The target is an HNH endonuclease from Nocardia, possibly a single domain of it.

Target sequence: MTVHPSPKNLAKDFVRQTLPKVQPRRRKPRNPGESKTRKLVRKRSGGWCEICGAARAESVHHRRNRSQGGPWTASNCVATCGDGTRGCHGWVGRRPAAAHDSGFHLEHGEIPAKTAIVSGLHGHVLLDDFGGMKPAKGGAA

Starting binder sequence: MEWEEAFREQYGFDPAEDEAFFEALDAFLALLKKSGSGVPTREERAEYYREFREALREARRRRRRR

Folding the sequences together gives this model.
């Protein structure tokens, strides 16, 4: 009964997400900024889920999703526990209104670096594209 | 931190635990959103994580898993 992936499988699973499938060459990634952004997000999060702050990150969530043109930038990406169906990453998919209210789901046209998140790890912050963050102006009263 | 490690060790899901987790997360983030500070204090985090951990632990007790 073997089994479960190691804590580092998040990075392996993420690499398997490279798209599109019609490009069998692996000479260069089709997603500019992916590797850099993954490193920035890992450093910013310290390996912890940026939504709940209480579990190891296993995936990277695009706040504005990739199908809507969400970029591989550190302001658009957050480290999350779980996967697309479980944990905080699953929560974003199952509760998109709540995720939008907390800044973890963005609509088309919303700018990640200008939209604060309510983070169980960081508090109320704005994320930049260099792996940094700064406090957002006062809470949403 | 002891509660954070315990929460991590118990982190795993089935349908009942998923619902309890999602409800607890909604409540936790809503509470943080109402706070006036940018970063939770160490005491606030400890209290929230303890309550969060207890909710998931209770859900797991009702459904034996693993």

Every structure and outcome here is a model's prediction of the interface, not a laboratory measurement.

Problem: Rank a binder carrying glutamate 4 to glutamine, phenylalanine 7 to alanine and leucine 29 to isoleucine against the parent sequence, the best design so far. Which is predicted to bind more strongly?

Solution: The parent is, so it stays. In the binder's first helix, Gln4 only grazes target Trp48, where glutamate rested. In its second, Ile29 still meets target Trp91. Small gains elsewhere come with binder Tyr49 no longer resting on target Gly53, and no single substitution can be blamed.

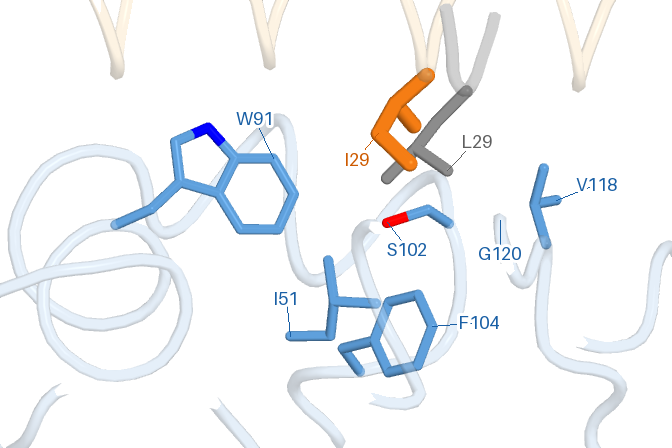
Leucine 29 to isoleucine near target Trp91, with the old side chain gray, the new one orange and target residues blue. Only one of the repeated predictions is pictured each time, with dashes for its possible hydrogen bonds; the description keeps to bonds found in a majority of the models.

Problem: Do alanine 6 to glutamine and leucine 32 to valine improve predicted binding?

Solution: No, they are a predicted regression. Position 6, in the first helix, makes no lasting contact either way. Val32, in the second, keeps target Val118, but the binder shifts and this position's backbone hydrogen bond to target His124 disappears, which may explain the decline.

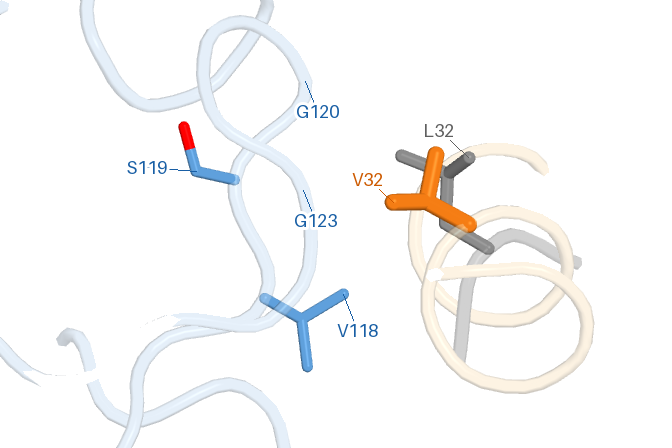
Leucine 32 to valine beside target Val118 and Gly120.

Problem: Is binding lost with phenylalanine 21 to tryptophan, lysine 33 to leucine and serine 37 to arginine?

Solution: Yes, modelled binding declines. Trp21 adds target Cys52 to its contacts, and loop position 37 still only brushes target His124. Uncharged Leu33 cannot keep lysine's salt bridge and hydrogen bond with target Asp101, and binder Leu32 loses its bond to His124. These polar losses plausibly outweigh the extra packing.

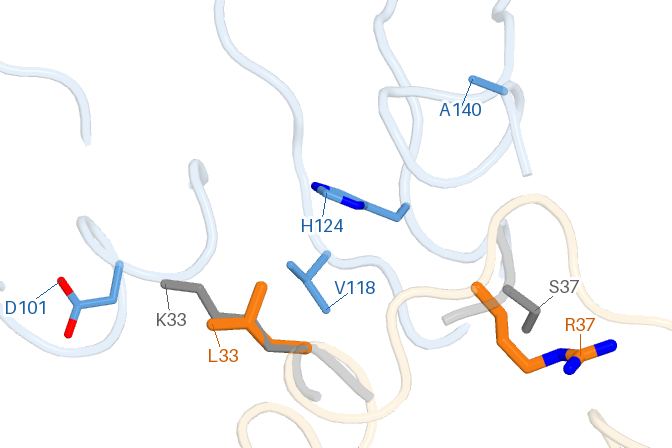
Lysine 33 to leucine and serine 37 to arginine near target Asp101, Val118 and His124.

Problem: Is binding gained or reduced with phenylalanine 13 to leucine, glutamate 19 to leucine and phenylalanine 21 to valine?

Solution: It is sharply reduced in the prediction, which cannot place the binder reliably. In the parent, loop residue Phe13 lies against target Arg86, Phe21 covers target Gly87 and Cys88, and Glu19 pairs with target Arg94 and Arg95. Removing the rings and the charge together probably costs too much.

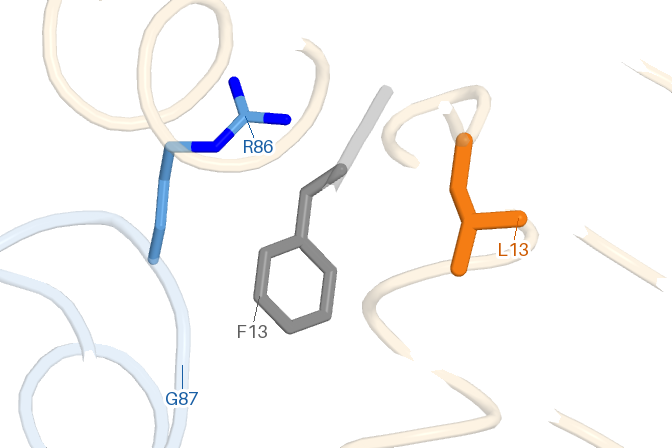
Phenylalanine 13 to leucine, overlaid on the parent's pose, near target Arg86 and Gly87.

Problem: Which should bind more strongly, the parent sequence or a variant with arginine 8 to glutamine, aspartate 26 to asparagine and leucine 29 to isoleucine?

Solution: The parent is predicted to, by far, and the variant has no dependable pose. Binder Arg8 lay against target Trp48 and Arg56, while Asp26 hydrogen-bonded to target Trp91 and paired with target Arg95. Asparagine can hydrogen-bond but cannot form that salt bridge, one possible cause.

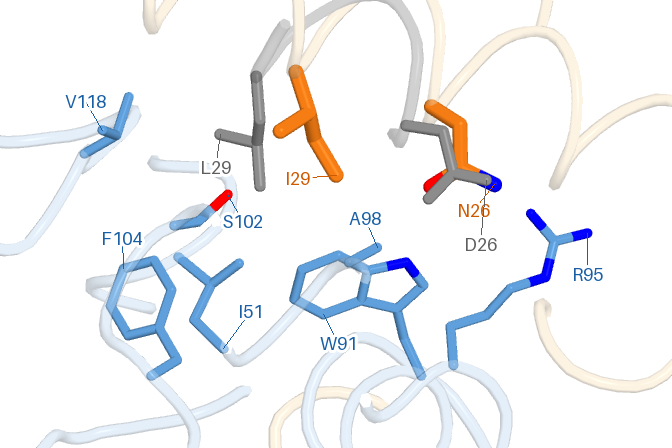
Leucine 29 to isoleucine and aspartate 26 to asparagine, overlaid on the parent's pose, near target Trp91 and Arg95.

Problem: Are aspartate 18 to glycine and phenylalanine 22 to valine an improvement?

Solution: No, predicted binding falls and the placement becomes uncertain. Binder Asp18 has no steady partner, but Phe22 spreads across target Gly90, Trp91 and Arg94. Valine likely covers too little of that helix, and glycine may also loosen the binder's second helix.

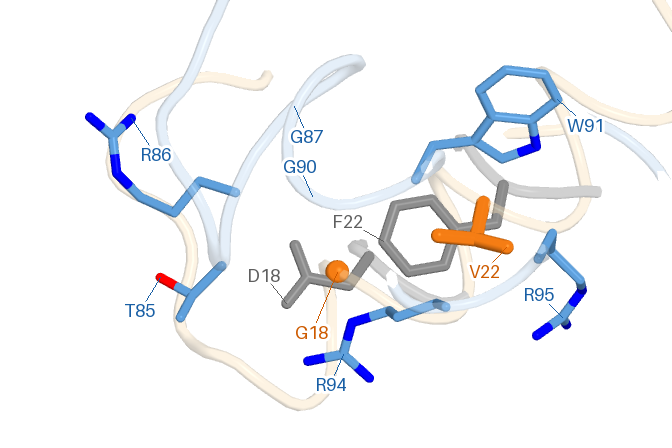
Phenylalanine 22 to valine and aspartate 18 to glycine near target Gly90, Trp91 and Arg94.

Problem: Is binding lost with phenylalanine 13 to tyrosine, phenylalanine 22 to methionine and lysine 33 to histidine?

Solution: Yes, computed binding drops steeply, leaving no trustworthy pose. Methionine is hydrophobic but lacks the flat face Phe22 offers the target helix, and histidine is shorter than lysine and mostly neutral, a poorer partner for target Asp101. Either could matter, as could the hydroxyl added at position 13.

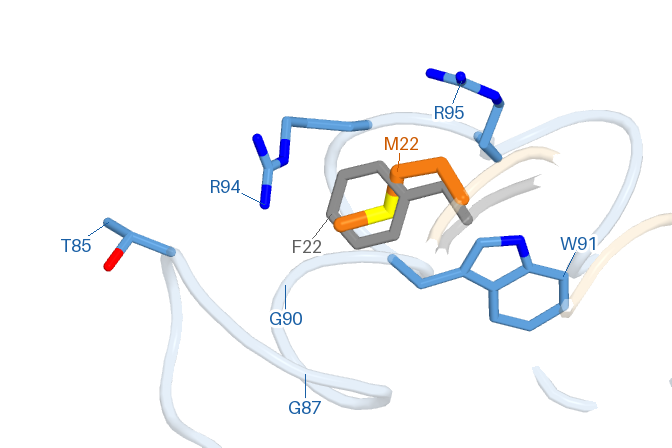
Phenylalanine 22 to methionine near target Gly90, Trp91 and Arg94.

Problem: Is binding gained or reduced with leucine 25 to valine and leucine 32 to alanine?

Solution: The model has it greatly reduced, with no settled arrangement. Binder Leu25, midway along the second helix, nestles among target Ile51, Cys52, Cys88 and Trp91, and Leu32 meets target Val118. Shortening both probably leaves these hydrophobic surfaces underfilled.

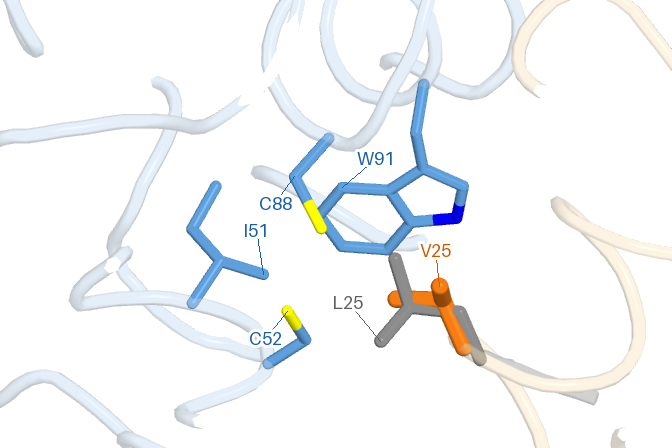
Leucine 25 to valine amid target Ile51, Cys52, Cys88 and Trp91.

Problem: Rank glutamate 23 to threonine, leucine 32 to arginine and phenylalanine 52 to glutamate against the parent sequence. Which binds more strongly in the model?

Solution: The parent does, by a wide margin, and the variant cannot be positioned with confidence. Arg32 would bring a charge to nonpolar target Val118. Binder Glu23 and Phe52 only skim the target, though a charge at position 52 might disturb the binder's third helix.

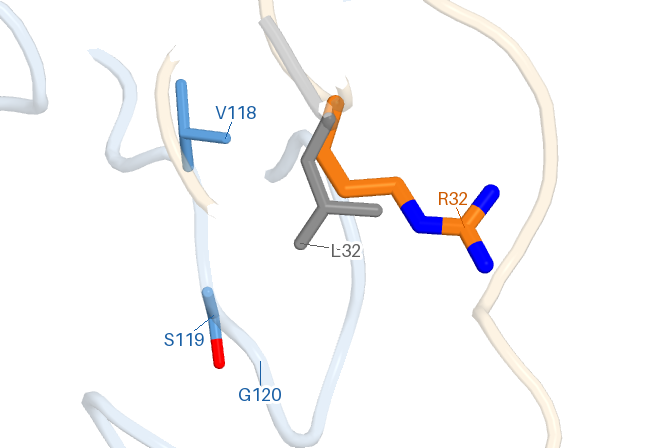
Leucine 32 to arginine beside target Val118 and Ser119.

Problem: Do glycine 12 to alanine, leucine 32 to asparagine and tyrosine 49 to glycine improve binding?

Solution: No, they are a large predicted regression, without a reliable pose. Binder Gly12 sits in a loop with no steady target contact. Polar asparagine seems ill suited to target Val118, and Gly49, in the third helix, gives up tyrosine's hydrogen bonds to the backbone of target Gly53 and Gly120.

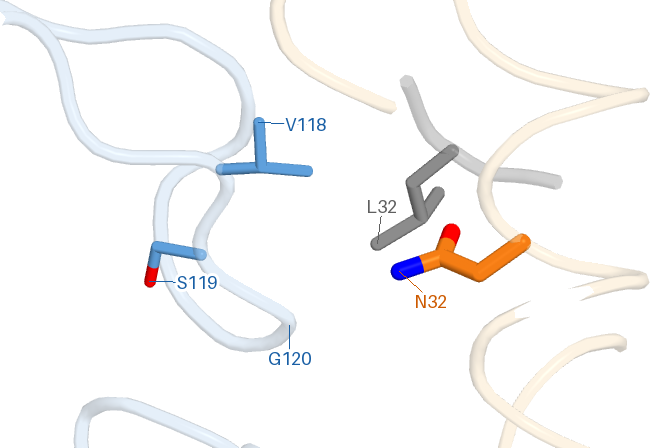
Leucine 32 to asparagine, overlaid on the parent's pose, near target Val118 and Gly120.

Problem: Is binding lost with tryptophan 3 to phenylalanine, leucine 32 to valine and valine 39 to leucine?

Solution: No, it is predicted to rise, and this variant becomes the parent sequence. The binder shifts. In its loop, where Val39 merely brushed target His122, Leu39 forms a backbone-to-backbone hydrogen bond with that residue and reaches target Val125, Met133 and Pro135. Phe3 has no steady contact and Val32 also appeared in a weaker variant, so the longer Leu39 is the likeliest contributor, though it is not tested alone.

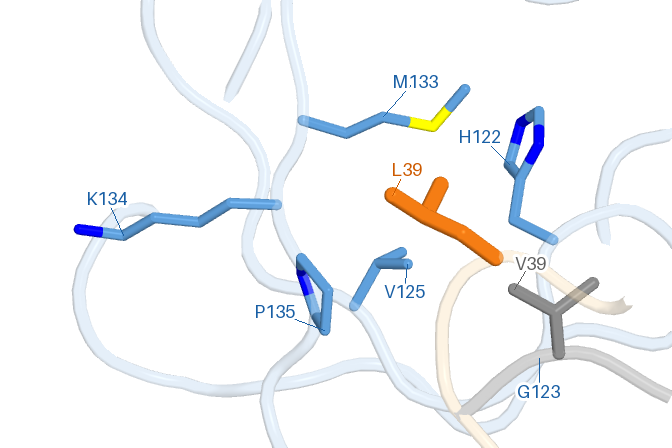
Valine 39 to leucine near target His122, Val125, Met133 and Pro135.

Problem: Is binding gained or reduced with phenylalanine 21 to tyrosine and glutamate 23 to aspartate?

Solution: It is gained in the prediction, and both substitutions are carried forward. Tyr21 keeps a ring on target Gly87 and Cys88. Asp23 forms a salt bridge with target Arg95, which glutamate hardly reached, and binder Phe22 adds a backbone hydrogen bond to it. The shorter acid seems better placed, even though binder Arg63 now brings a like charge near Arg95.

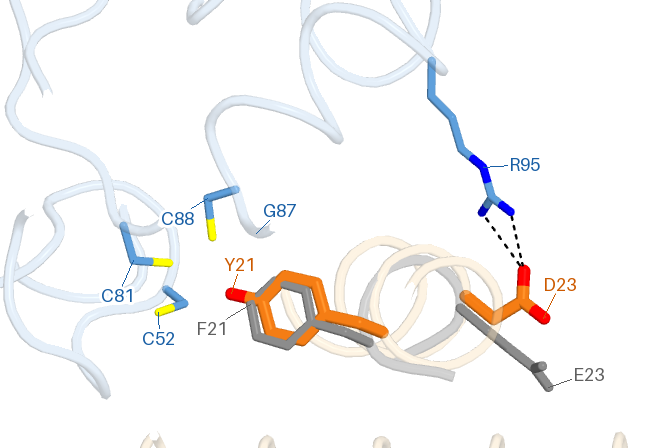
Phenylalanine 21 to tyrosine and glutamate 23 to aspartate near target Gly87, Cys88 and Arg95.

Problem: Which should bind more strongly, the parent sequence or a variant with aspartate 23 to serine and lysine 33 to arginine?

Solution: The parent is predicted to be much stronger. Ser23 loses the salt bridge to target Arg95, and binder Phe22 loses its hydrogen bond there. Arg33 bonds to target Ser102 but drops the backbone bond that Lys33 now makes to target His124, while binder Leu39 slips off target Pro135. Both sites appear to suffer.

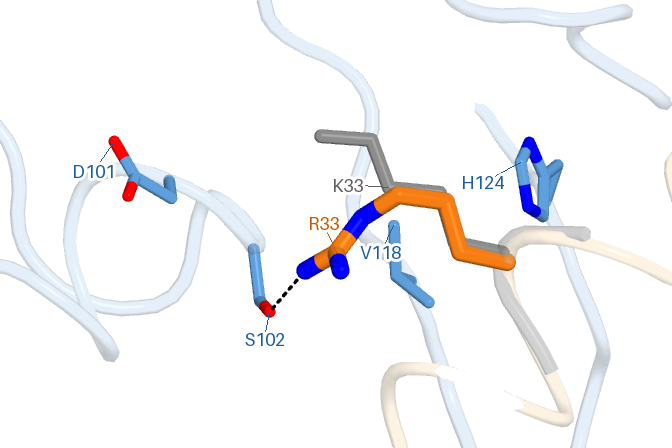
Lysine 33 to arginine near target Ser102, Val118 and His124.

Problem: Are leucine 29 to threonine, glycine 38 to leucine and phenylalanine 52 to tyrosine an improvement?

Solution: No, modelled binding is far weaker and the pose is unresolved. Threonine offers target Trp91 less hydrophobic surface, and leucine may crowd the spot where binder Gly38 skirts target His122 through Val125. Binder Phe52 now rests on target Cys52 and Ala54, so its new hydroxyl could also interfere.

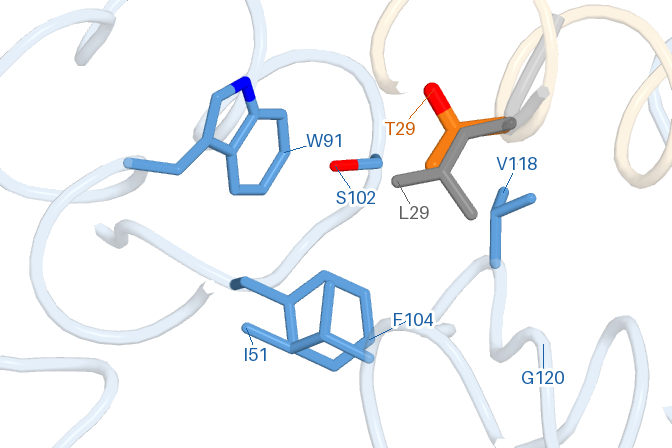
Leucine 29 to threonine near target Ile51, Trp91 and Val118.

Problem: Is binding lost with phenylalanine 22 to leucine and phenylalanine 28 to histidine?

Solution: Yes, predicted binding declines heavily, with no credible placement. Binder Phe28 lies on target Cys52 and Gly120, where histidine would be smaller and more polar. Valine, methionine and leucine at position 22 have all appeared in weaker variants, suggesting that the ring matters, although each came with other substitutions.

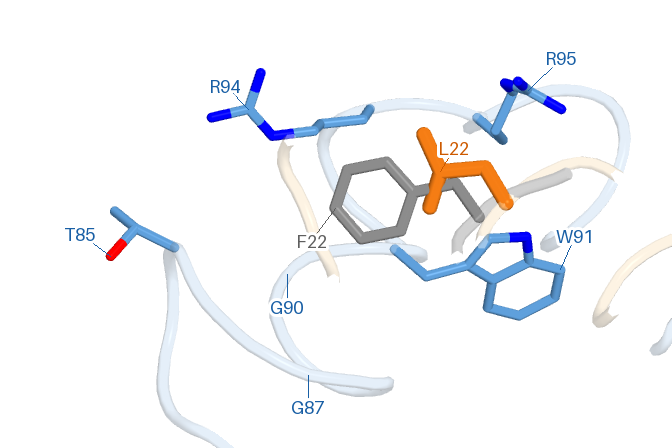
Phenylalanine 22 to leucine near target Trp91, Arg94 and Arg95.

Problem: Is binding gained or reduced with glutamate 19 to lysine and lysine 33 to phenylalanine?

Solution: It is expected to be much reduced, and no firm pose emerges. Lys19 puts a positive charge where glutamate paired with target Arg94 and Arg95, so repulsion is likely. A bulky Phe33 may also fit poorly beside target Val118 and His124.

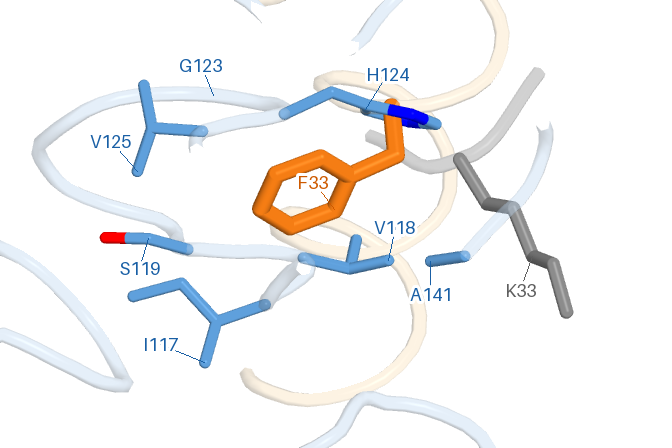
Lysine 33 to phenylalanine, overlaid on the parent's pose, near target Val118 and His124.

Problem: Rank alanine 6 to glutamine, phenylalanine 7 to methionine and aspartate 18 to serine against the parent sequence. Which binds more strongly in the model?

Solution: The variant appears stronger and becomes the parent. The pose shifts, and Gln6 lies against target Ala55 and Arg56, hydrogen-bonding to the arginine's backbone. Met7 gives up phenylalanine's hold on target Ala54 and Ser18 stays peripheral, but binder Glu2 and Phe3 now engage target Glu58. Gln6 made no steady contact in the second step, so its value probably depends on the surrounding substitutions.

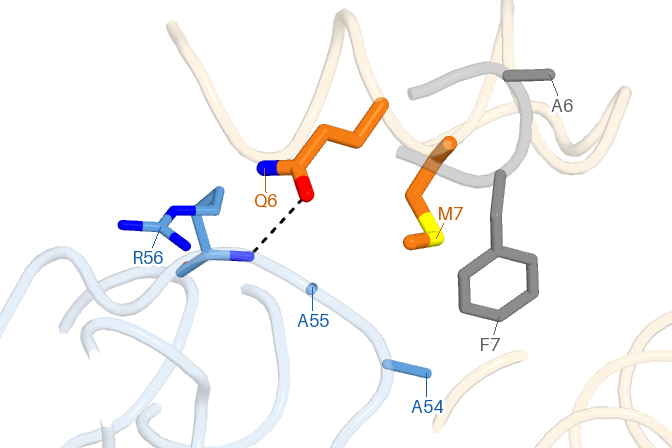
Alanine 6 to glutamine and phenylalanine 7 to methionine near target Ala54, Ala55 and Arg56, with the old binder overlaid on the new pose.

Problem: Do glutamate 2 to threonine and aspartate 26 to glutamate improve binding?

Solution: No, predicted binding is neither better nor worse, so the parent stays. Glu26 keeps the bonds to target Trp91 and Arg95 and adds packing against Trp91 and Ala98. Thr2 loses target Arg56 and only grazes Glu58, and binder Phe22 loses its hydrogen bond to Arg95. Gains and losses may cancel.

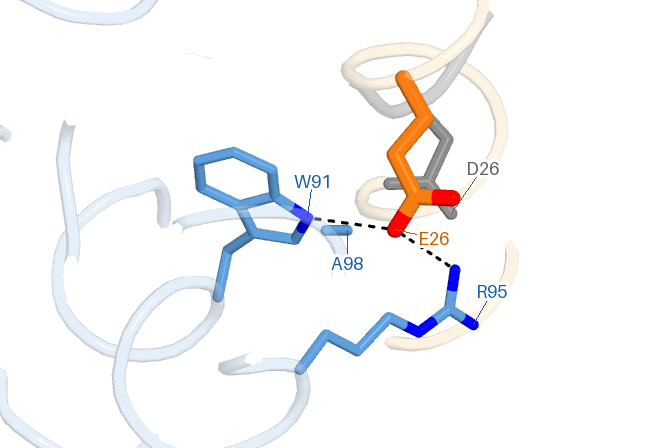
Aspartate 26 to glutamate near target Trp91, Arg95 and Ala98.

Problem: Is binding lost with glutamate 4 to aspartate and tyrosine 49 to glutamate?

Solution: Yes, computed binding falls sharply. Binder Glu4 now forms a salt bridge with target Arg86, which the shorter Asp4 fails to keep. Glu49 scarcely meets target Ala54, where tyrosine rested. The binder shifts, and its Glu2 and Phe3 let go of target Glu58. Either substitution could be responsible.

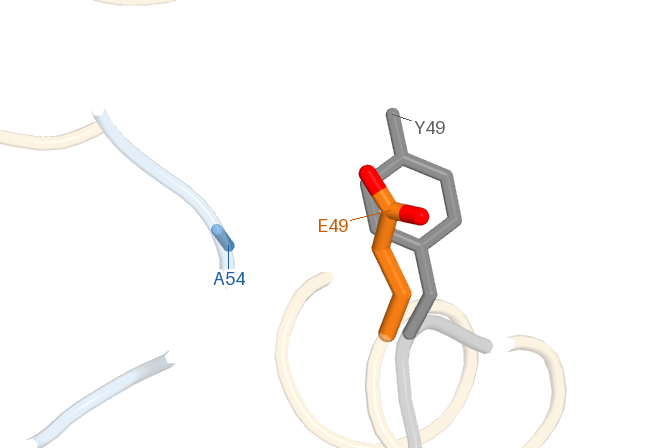
Tyrosine 49 to glutamate beside target Ala54.

The best design overall comes from step 17 and is predicted to bind far better than the start, with a confidently modelled interface. It carries Phe3, Gln6, Met7, Ser18, Tyr21, Asp23, Val32 and Leu39.

Final binder sequence: MEFEEQMREQYGFDPAESEAYFDALDAFLALVKKSGSGLPTREERAEYYREFREALREARRRRRRR

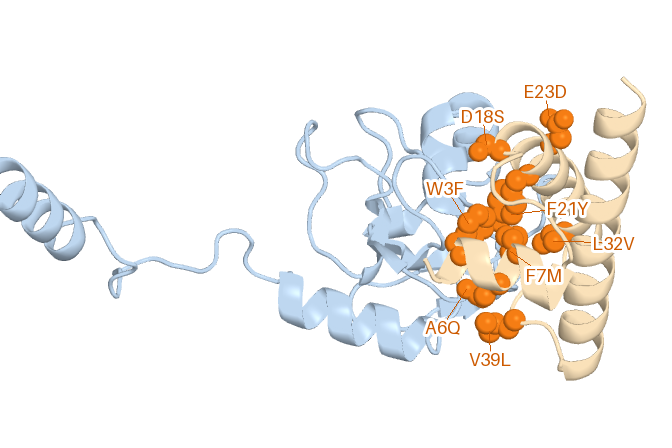
The final complex, with the target pale blue, the binder pale orange and side chains that differ from the start as orange spheres.

Since substitutions always come in groups, lessons about single positions are inferences. The predictions favor a hydrophobic face on the binder's second helix: rings at 21, 22 and 28, leucines at 25 and 29 against target Trp91, and valine or leucine at 32 against target Val118. Beside it they favor acids at 19, 23 and 26 facing target Arg94 and Arg95, with aspartate at 23 and apparently either acid at 26.

Around that core, they favor Lys33 near target His124, Leu39 reaching target Val125, Met133 and Pro135, and aromatic residues at 49 and 52 over target Ala54. In the first helix, they favor Glu4 paired with target Arg86 and, in this pose, Gln6 bonded to the backbone of target Arg56. They disfavor shrinking the hydrophobic core, placing polar side chains in it, and neutralizing or reversing the acids that face the target's arginines.